# Shaping a nanobody against dephospho-CoA kinase

The nanobody covers a largely helical surface of dephospho-CoA kinase from Lactobacillales, where hydrophobic side chains mingle with charged groups and short loops. All structures here are models, so every effect on binding is a prediction rather than a measurement.

Target sequence: MFIIGLTGCISTGKSTVARYLKQLEIPVIDMDLIAREVVEPGTLGLQKLVSEFGEEILMDEGTLNRAALGELIFDNEVARQALNNILHPLIFQTAEAKRENYRKQGKPLIVMDIPLLYETSDLKGFDEVWVVYVPEEIQLQRLMKRDSLNEQEAKARIASQMSIEEKKMIADVVIDNSGSIEATQEQVRQQLKRYIH

Starting nanobody: EVQLVESGGGLVQAGGSLRLSCAASGFDVEDNLMTWYRQAPGKEREWVAAINIRGVLYYADSVKGRFTISRDNSKNTVYLQMNSLKPEDTAVYYCNVRFHAIGFPNRPYWGQGTQVTVSS

Backbone model:
Amino acid sequence: MFIIGLTGCISTGKSTVARYLKQLEIPVIDMDLIAREVVEPGTLGLQKLVSEFGEEILMDEGTLNRAALGELIFDNEVARQALNNILHPLIFQTAEAKRENYRKQGKPLIVMDIPLLYETSDLKGFDEVWVVYVPEEIQLQRLMKRDSLNEQEAKARIASQMSIEEKKMIADVVIDNSGSIEATQEQVRQQLKRYIH
Amino acid sequence: EVQLVESGGGLVQAGGSLRLSCAASGFDVEDNLMTWYRQAPGKEREWVAAINIRGVLYYADSVKGRFTISRDNSKNTVYLQMNSLKPEDTAVYYCNVRFHAIGFPNRPYWGQGTQVTVSS
């Protein structure tokens, strides 16, 4: 089974590529979705988070209050490490189980959609890494519009990740998402020809 | 309380070697993406090498095969071994950490830098 790691940075439009891959009926393992699933009510993940951070991180209905958790870990590297130590094993174990299930189904190709791929992953698990790219100036403008941020706020958000230019430098495949959706989809189709006849 | 202190820079002849150190405090280097950057006079800061939480190593093309990033978790220190140095490697070298939590980005932290000068 061929395994593509799909990544990018905030506001580079990774979701545009992921959505198109799903339209082509290629299995996509969405790491953001898994991250939400492992902390749903009744999960071991949420139980561990409450044990670590207290019941203040819960909404009245028992779901995770992401804003409250965000405030607890803001400017607190010890708390941030504790959060990652709880969530990373659960997320990666769940992703591995999903990957193995597709292998048992005989799927020839899967995509693992991983926002922090280079920051957190063992690259031996991928045959190729694809980066969804826009120039940093376009990334900045798109983030400012999307989240109604001023330039300083948007730059701070972008700087919290490994930069898109750094990721482009080390990617196996770069999908340029600075043009139309159609131009992005054409690049995806051209790359997929190597695996689909 | 997050601090990064670079050391090991200096003057070296072309073809020589240096080993840079980045001593970290206030966090564990093994749990975070650690990165080396450099900045030559009048140029933008340039990415050099990184080591992630899984021990995966990344290098810029300009240094690949000549530089090696590593870490010693017991000393909470990241290293950059620089071999076959060229005059174009002359720069101030900076250590950087970016703290990542799923859905909760934070700002990067930088050391003060250490000067590397490669004479022809």
């Amino acid at each position: 089974m061929f395994i593509i790691g799909l990544t990018g940075c905030i506001s580079t439009g990774k979701s545009t590529v992921a959505r198109y891959l799903k339209q082509l009926e290629i299995p996509v393992i969405d790491m953001d979705l898994i991250a939400r699933e492992v902390v749903e009510p009744g999960t071991l993940g949420l139980q561990k988070l409450v044990s670590e951070f207290g019941e203040e991180i819960l909404m009245d209905e028992g779901t995770l209050n992401r804003a409250a958790l965000g405030e607890l870990i803001f400017d607190n590297e010890v708390a941030r490490q504790a959060l990652n130590n709880i969530l990373h094993p659960l997320i990666f174990q769940t992703a591995e189980a999903k990957r193995e299930n597709y292998r048992k189904q005989g799927k020839p190709l899967i995509v693992m959609d991983i926002p922090l791929l280079y920051e957190t992953s063992d690259l031996k698990g991928f045959d190729e890494v694809w980066v969804v790219y826009v120039p940093e100036e376009i990334q900045l403008q798109r983030l400012m519009k999307r989240d109604s941020l001023n330039e300083q706020e948007a730059k701070a958000r972008i700087a919290s990740q490994m930069s898109i230019e750094e990721k482009k430098m080390i990617a196996d495949v770069v999908i340029d998402n600075s043009g139309s959706i159609e131009a992005t989809q054409e690049q995806v189709r051209q790359q997929l020809k190597r695996y689909i006849h | 309380e997050v601090q990064l202190v670079e050391s090991g820079g200096g003057l070296v002849q072309a073809g020589g070697s240096l080993r840079l150190s980045c001593a970290a405090s206030g966090f564990d280097v093994e749990d975070n993406l650690m990165t080396w950057y450099r900045q030559a006079p009048g140029k933008e800061r340039e990415w050099v090498a990184a080591i992630n939480i899984r021990g995966v190593l990344y290098y810029a093309d300009s240094v690949k095969g000549r530089f090696t990033i590593s870490r010693d978790n017991s000393k909470n220190t990241v290293y950059l071994q620089m071999n076959s140095l060229k005059p174009e490697d002359t720069a101030v070298y900076y250590c950087n950490v970016r703290f990542h939590a799923i859905g909760f980005p934070n700002r990067p932290y930088w050391g003060q830098g250490t000067q590397v000068t490669v004479s022809s």

Numbering is sequential along each chain, not by an antibody scheme. Every change is in the nanobody, and each mutant is built from and compared with the best design so far. Changes come in pairs, so neither alone can be assigned the outcome.

## CDR3 and its CDR1 neighbours

Q: What follows from R to K at position 98 and N to L at position 106, both in CDR3?

A: The mutant ranks far better, and both changes are kept. K98 still touches target Q161, though it gives up arginine's hydrogen bonds to the backbone of target A159 and Q161. L106 rests against target R80, which asparagine only grazed, and binder I102 gains contact with target L87. Better hydrophobic contact may outweigh the lost bonds.

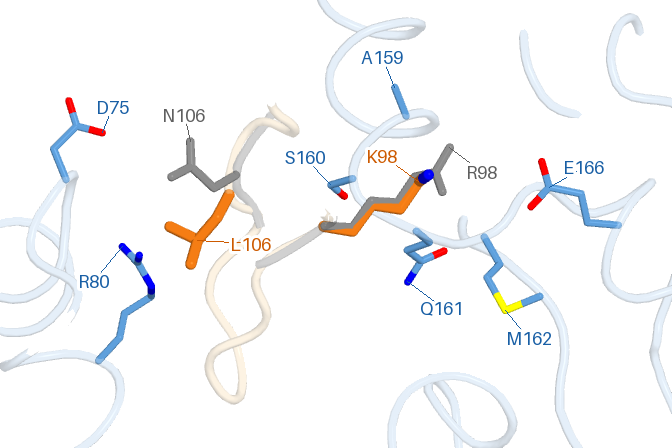
R to K at 98 and N to L at 106 near target Q161 and R80, with old side chains gray, new ones orange and target residues blue. Only one of the repeated predictions is pictured each time, with dashes for its possible hydrogen bonds; the text follows the consensus of the predictions, so the two can differ.

Q: How does D to N at position 31 in CDR1 fare with L to N at position 106?

A: It ranks worse. N31 removes a negative charge near target E77 and hydrogen-bonds to target Q81, which looks helpful. However, N106 only skims the surface and binder I102 leaves target L87, supporting the inference that leucine suits 106.

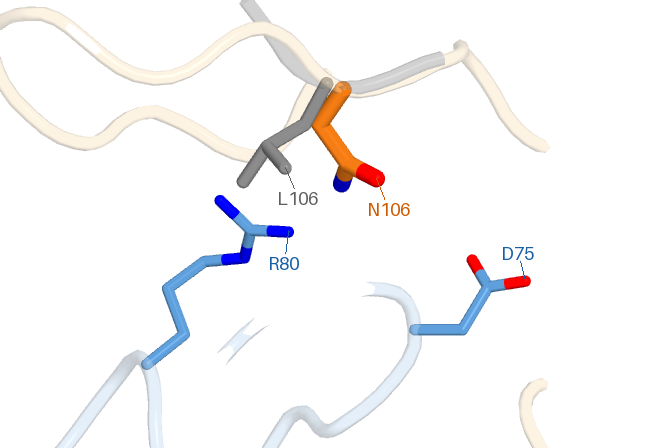
L to N at 106 beside target D75 and R80.

Q: What about L to A at position 33 in CDR1 and K to H at position 98?

A: The pair is predicted to diminish binding greatly. H98 hydrogen-bonds to the backbone of target Q161, but the short A33 no longer reaches target M162. Framework Y37 also loses its bond to target E166. One plausible cost is the lost hydrophobic cover from leucine.

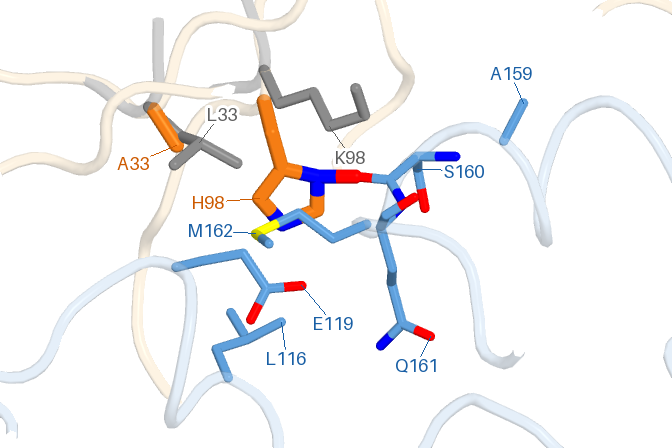
K to H at 98 and L to A at 33 near target E119, Q161 and M162.

## CDR2 and the loops around it

Q: What happens with D to E at position 28 in CDR1 and Y to N at position 58 in CDR2?

A: This mutant ranks far worse. Either acid at 28 hardly meets target E77. Y58, by contrast, hydrogen-bonds to the backbone of target Y118 and lies against target Y118, L123 and I170. N58 keeps only I170, making the lost ring the likelier cause.

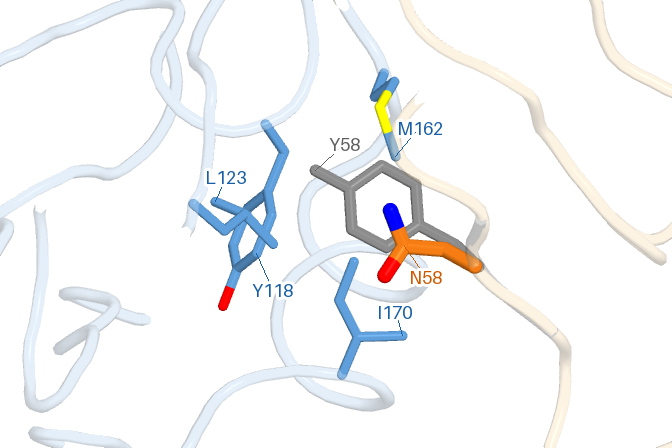
Y to N at 58 among target Y118, L123 and I170.

Q: How do V to T at position 56 in CDR2 and R to P at position 107 in CDR3 perform?

A: They rank better and are carried forward. Threonine is shaped like valine and preserves contact with target L123, while adding a hydrogen bond to the backbone of target S121. R107 had no stable partner, whereas P107 meets target F74, as binder L106 now does. These gains plausibly offset the lost bond between binder Y109 and target D75.

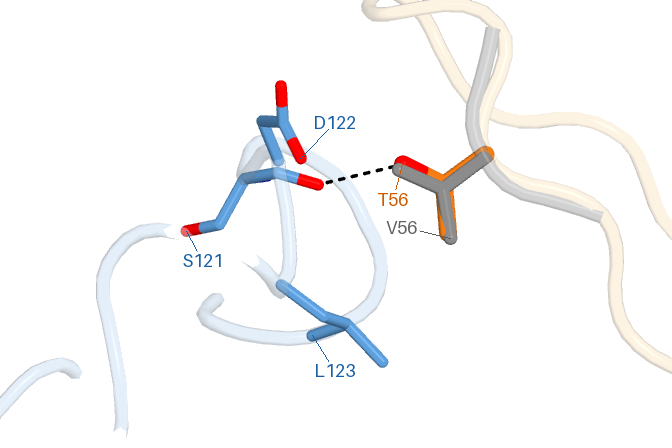
V to T at 56 beside target S121, D122 and L123.

Q: What comes of N to Y at position 52 in CDR2 and I to H at position 102 in CDR3?

A: The ranking is far worse, and no reliable binding pose emerges. N52 had bonded to the backbone of target Y118 and S121, while I102 nestled among target N84, L87, H88 and I91. The rings may fit these sites poorly, but there are no dependable new contacts to check.

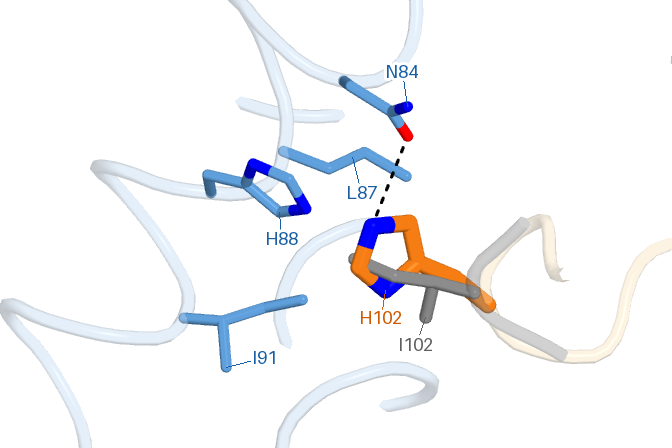
I to H at 102 near target N84, L87, H88 and I91.

Q: What is the effect of D to T at position 28 and I to V at position 102?

A: These changes are predicted to boost binding, and both join the best design so far. T28 removes a charge that probably repelled target E77, bonds to that residue through its backbone, and also hydrogen-bonds to target Q81. The smaller V102 lets go of target I91 but retains L87, H88 and its own backbone bond to N84.

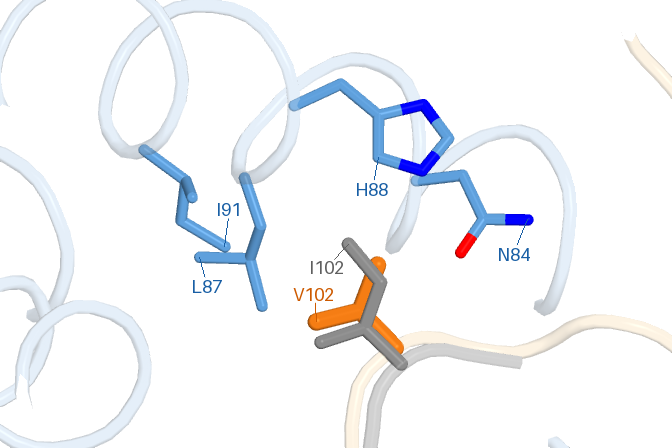
I to V at 102 near target N84, L87, H88 and I91.

## Contacts around target residues 118–123 and 161–170

Q: How does I to R at position 53 in CDR2 combine with K to N at position 98?

A: The combination ranks far worse and cannot be placed confidently on the target. I53 had touched target T120, and K98 had lain along target Q161 and M162. Adding a long, charged side chain at 53 or shortening 98 could each disturb the fit.

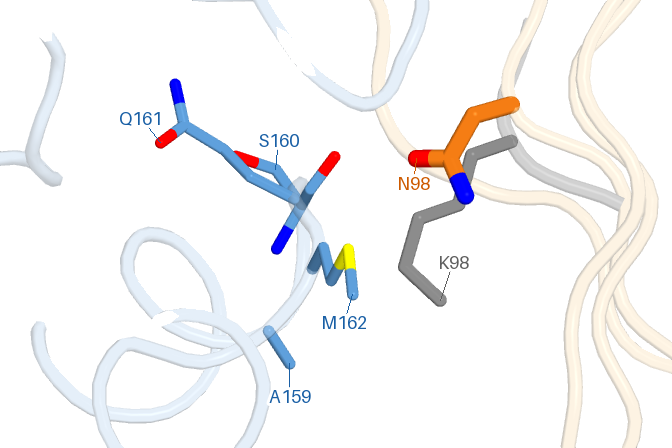
K to N at 98 beside target Q161 and M162.

Q: What do L to Y at position 33 and N to K at position 52 do?

A: Together they are predicted to diminish binding sharply. Y33 keeps target M162 and adds a hydrogen bond to target E166, and K52 preserves the bonds to the backbone of target Y118 and S121. Yet binder I53 loses target T120, and binder T28 loses its bond to target Q81. Crowding is possible, but the contacts do not clearly explain so large a drop.

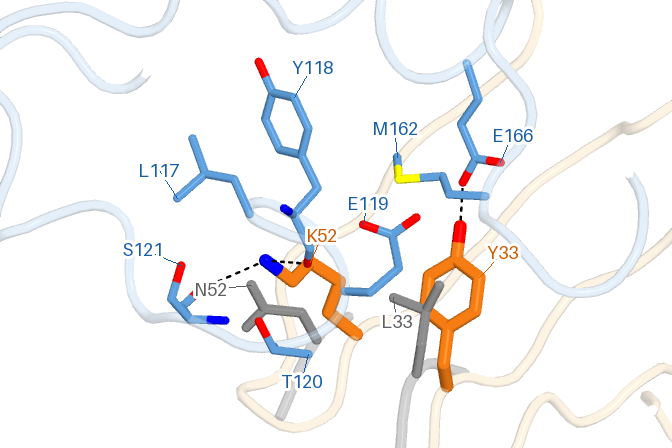
N to K at 52 and L to Y at 33 near target Y118, S121, M162 and E166.

Q: And N to T at position 52 with P to Y at position 107?

A: The mutant ranks far worse, and the nanobody shifts on the target. T52 has no lasting contact, Y107 trades target F74 for R80, and binder T28 loses its bonds to target E77 and Q81. Asparagine's reach or proline's rigidity may help hold the original placement.

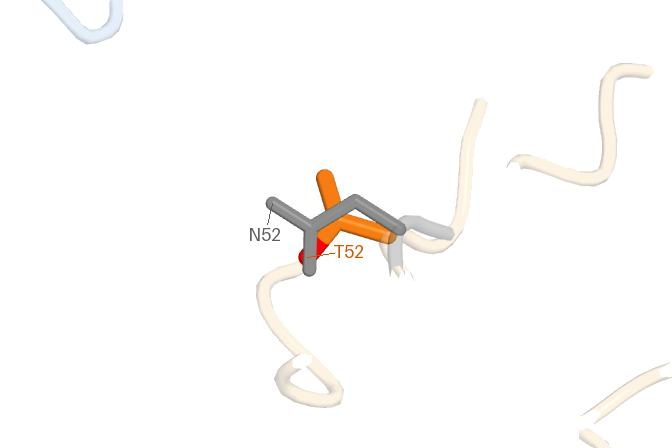
N to T at 52, with the old binder laid onto the new pose.

Q: Where do I to V at position 53 and V to L at position 102 lead?

A: They rank far worse, conservative though they look. V53 still touches target T120. L102 reaches target L87 and I91 but loses H88 and the backbone bond to N84, while binder H100 loses its bond to target H88. Leucine branches farther from the backbone than valine or isoleucine, which may unsettle the loop.

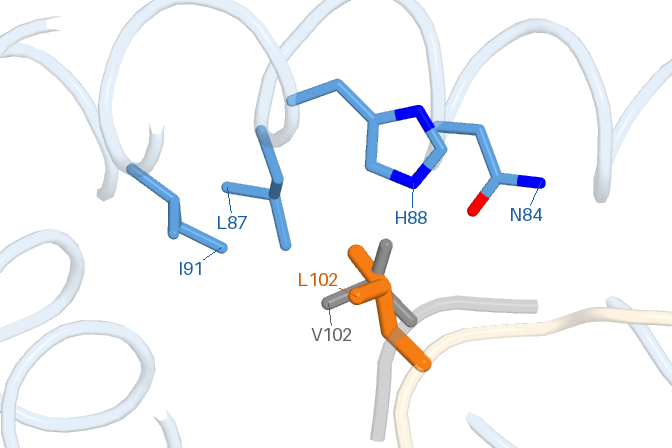
V to L at 102 among target N84, L87, H88 and I91.

Q: What results from T to V at position 28 and Y to K at position 58?

A: Predicted binding is greatly diminished. V28 touches target E77 but forms neither of threonine's hydrogen bonds. K58 reaches target L123 and I170 but, like asparagine earlier, loses Y118. Both sites seem to benefit from a hydroxyl-bearing side chain.

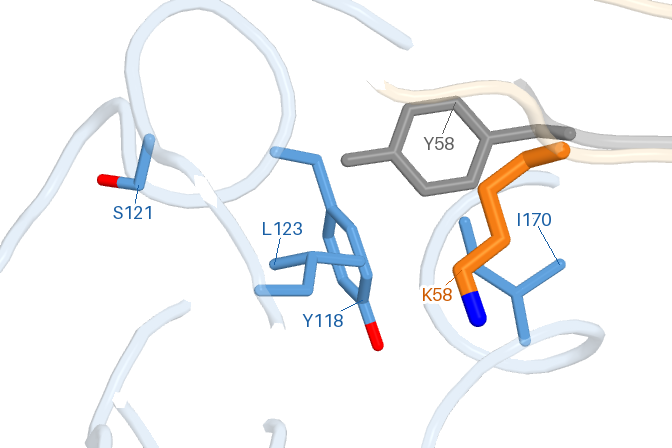
Y to K at 58 near target Y118, L123 and I170.

## The helical face near target E77 and the CDR2 rim

Q: How do G to N at position 26 in CDR1 and F to L at position 99 in CDR3 compare?

A: The mutant ranks about the same and is not adopted. Before and after, 26 only brushes target E77 and 99 only brushes target R80. Such marginal contact probably explains the tolerance.

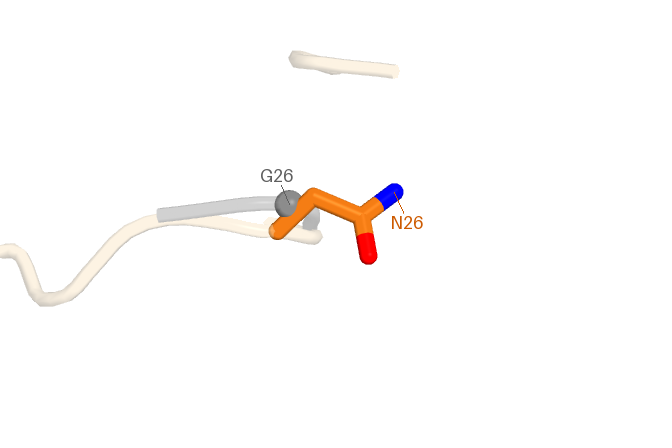
G to N at position 26 of the nanobody.

Q: What about F to K at position 27 in CDR1 and T to Y at position 56?

A: This pair ranks worse. K27 bonds to target E77 through its backbone, without a salt bridge, while binder T28 loses its bonds to target E77 and Q81. Y56 keeps target L123 but forfeits the bond to S121. The exchange appears to cost more than it returns.

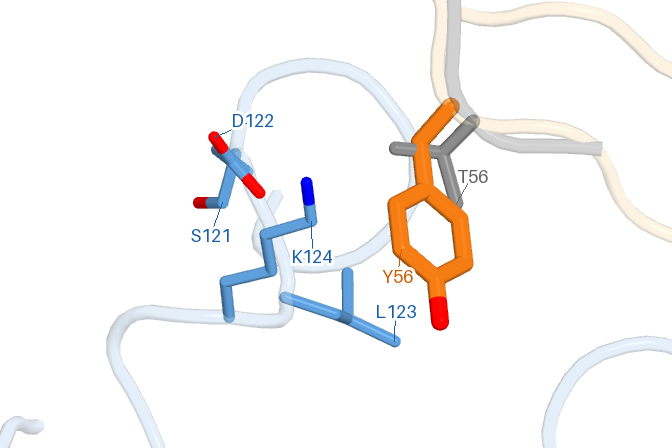
T to Y at 56 beside target S121, D122 and L123.

Q: What follows from K to F at position 98 and V to Y at position 102?

A: The mutant ranks far worse. F98 keeps target Q161 but exchanges M162 for S160. Y102 reaches target A35 and I91, abandoning N84, L87 and H88, and binder H100 again loses its bond to target H88. The ring at 102 seems too large for valine's seat.

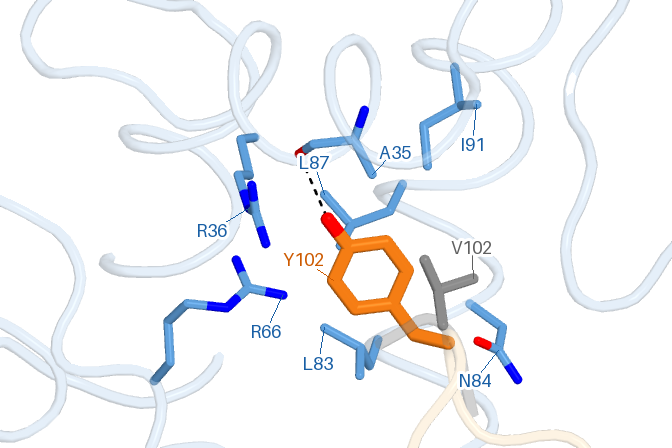
V to Y at 102 near target A35, N84, L87 and I91.

## What the target wants

The best design overall carries T28, T56, K98, V102, L106 and P107. It ranks far better than the start, and its interface is modelled with confidence.

Final nanobody: EVQLVESGGGLVQAGGSLRLSCAASGFTVEDNLMTWYRQAPGKEREWVAAINIRGTLYYADSVKGRFTISRDNSKNTVYLQMNSLKPEDTAVYYCNVKFHAVGFPLPPYWGQGTQVTVSS

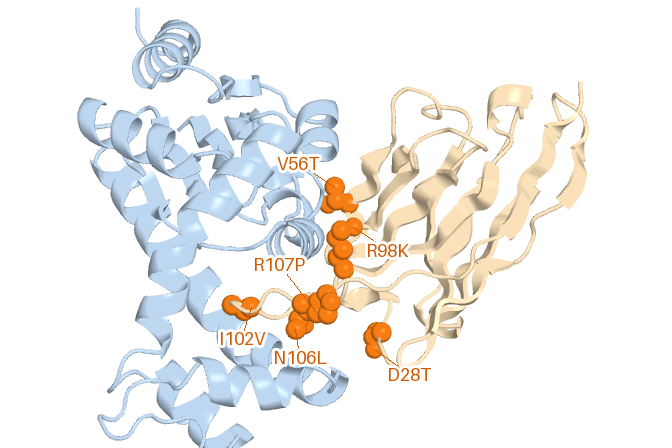
The final complex, with the target pale blue, the binder pale orange and side chains that differ from the start as orange spheres.

In CDR3, the predictions favor a compact, beta-branched residue at 102 against target N84, L87 and H88, leucine and proline at 106 and 107 against target F74, and lysine at 98 along target Q161 and M162. Binder H100, F104, Y37 and W47 also carry the modelled interface, though none is varied here.

In CDR2, they favor N52, T56 and Y58, which hydrogen-bond to the target backbone at Y118 or S121, with I53 against target T120. In CDR1, they favor neutral, polar T28 near target E77 and Q81, and hydrophobic L33 against target M162.

With the caution that every change has a partner, the predictions argue against replacing N52 or Y58, putting leucine or a ring at 102, and placing an acid at 28. An added hydrogen bond offers little if the surrounding fit is lost.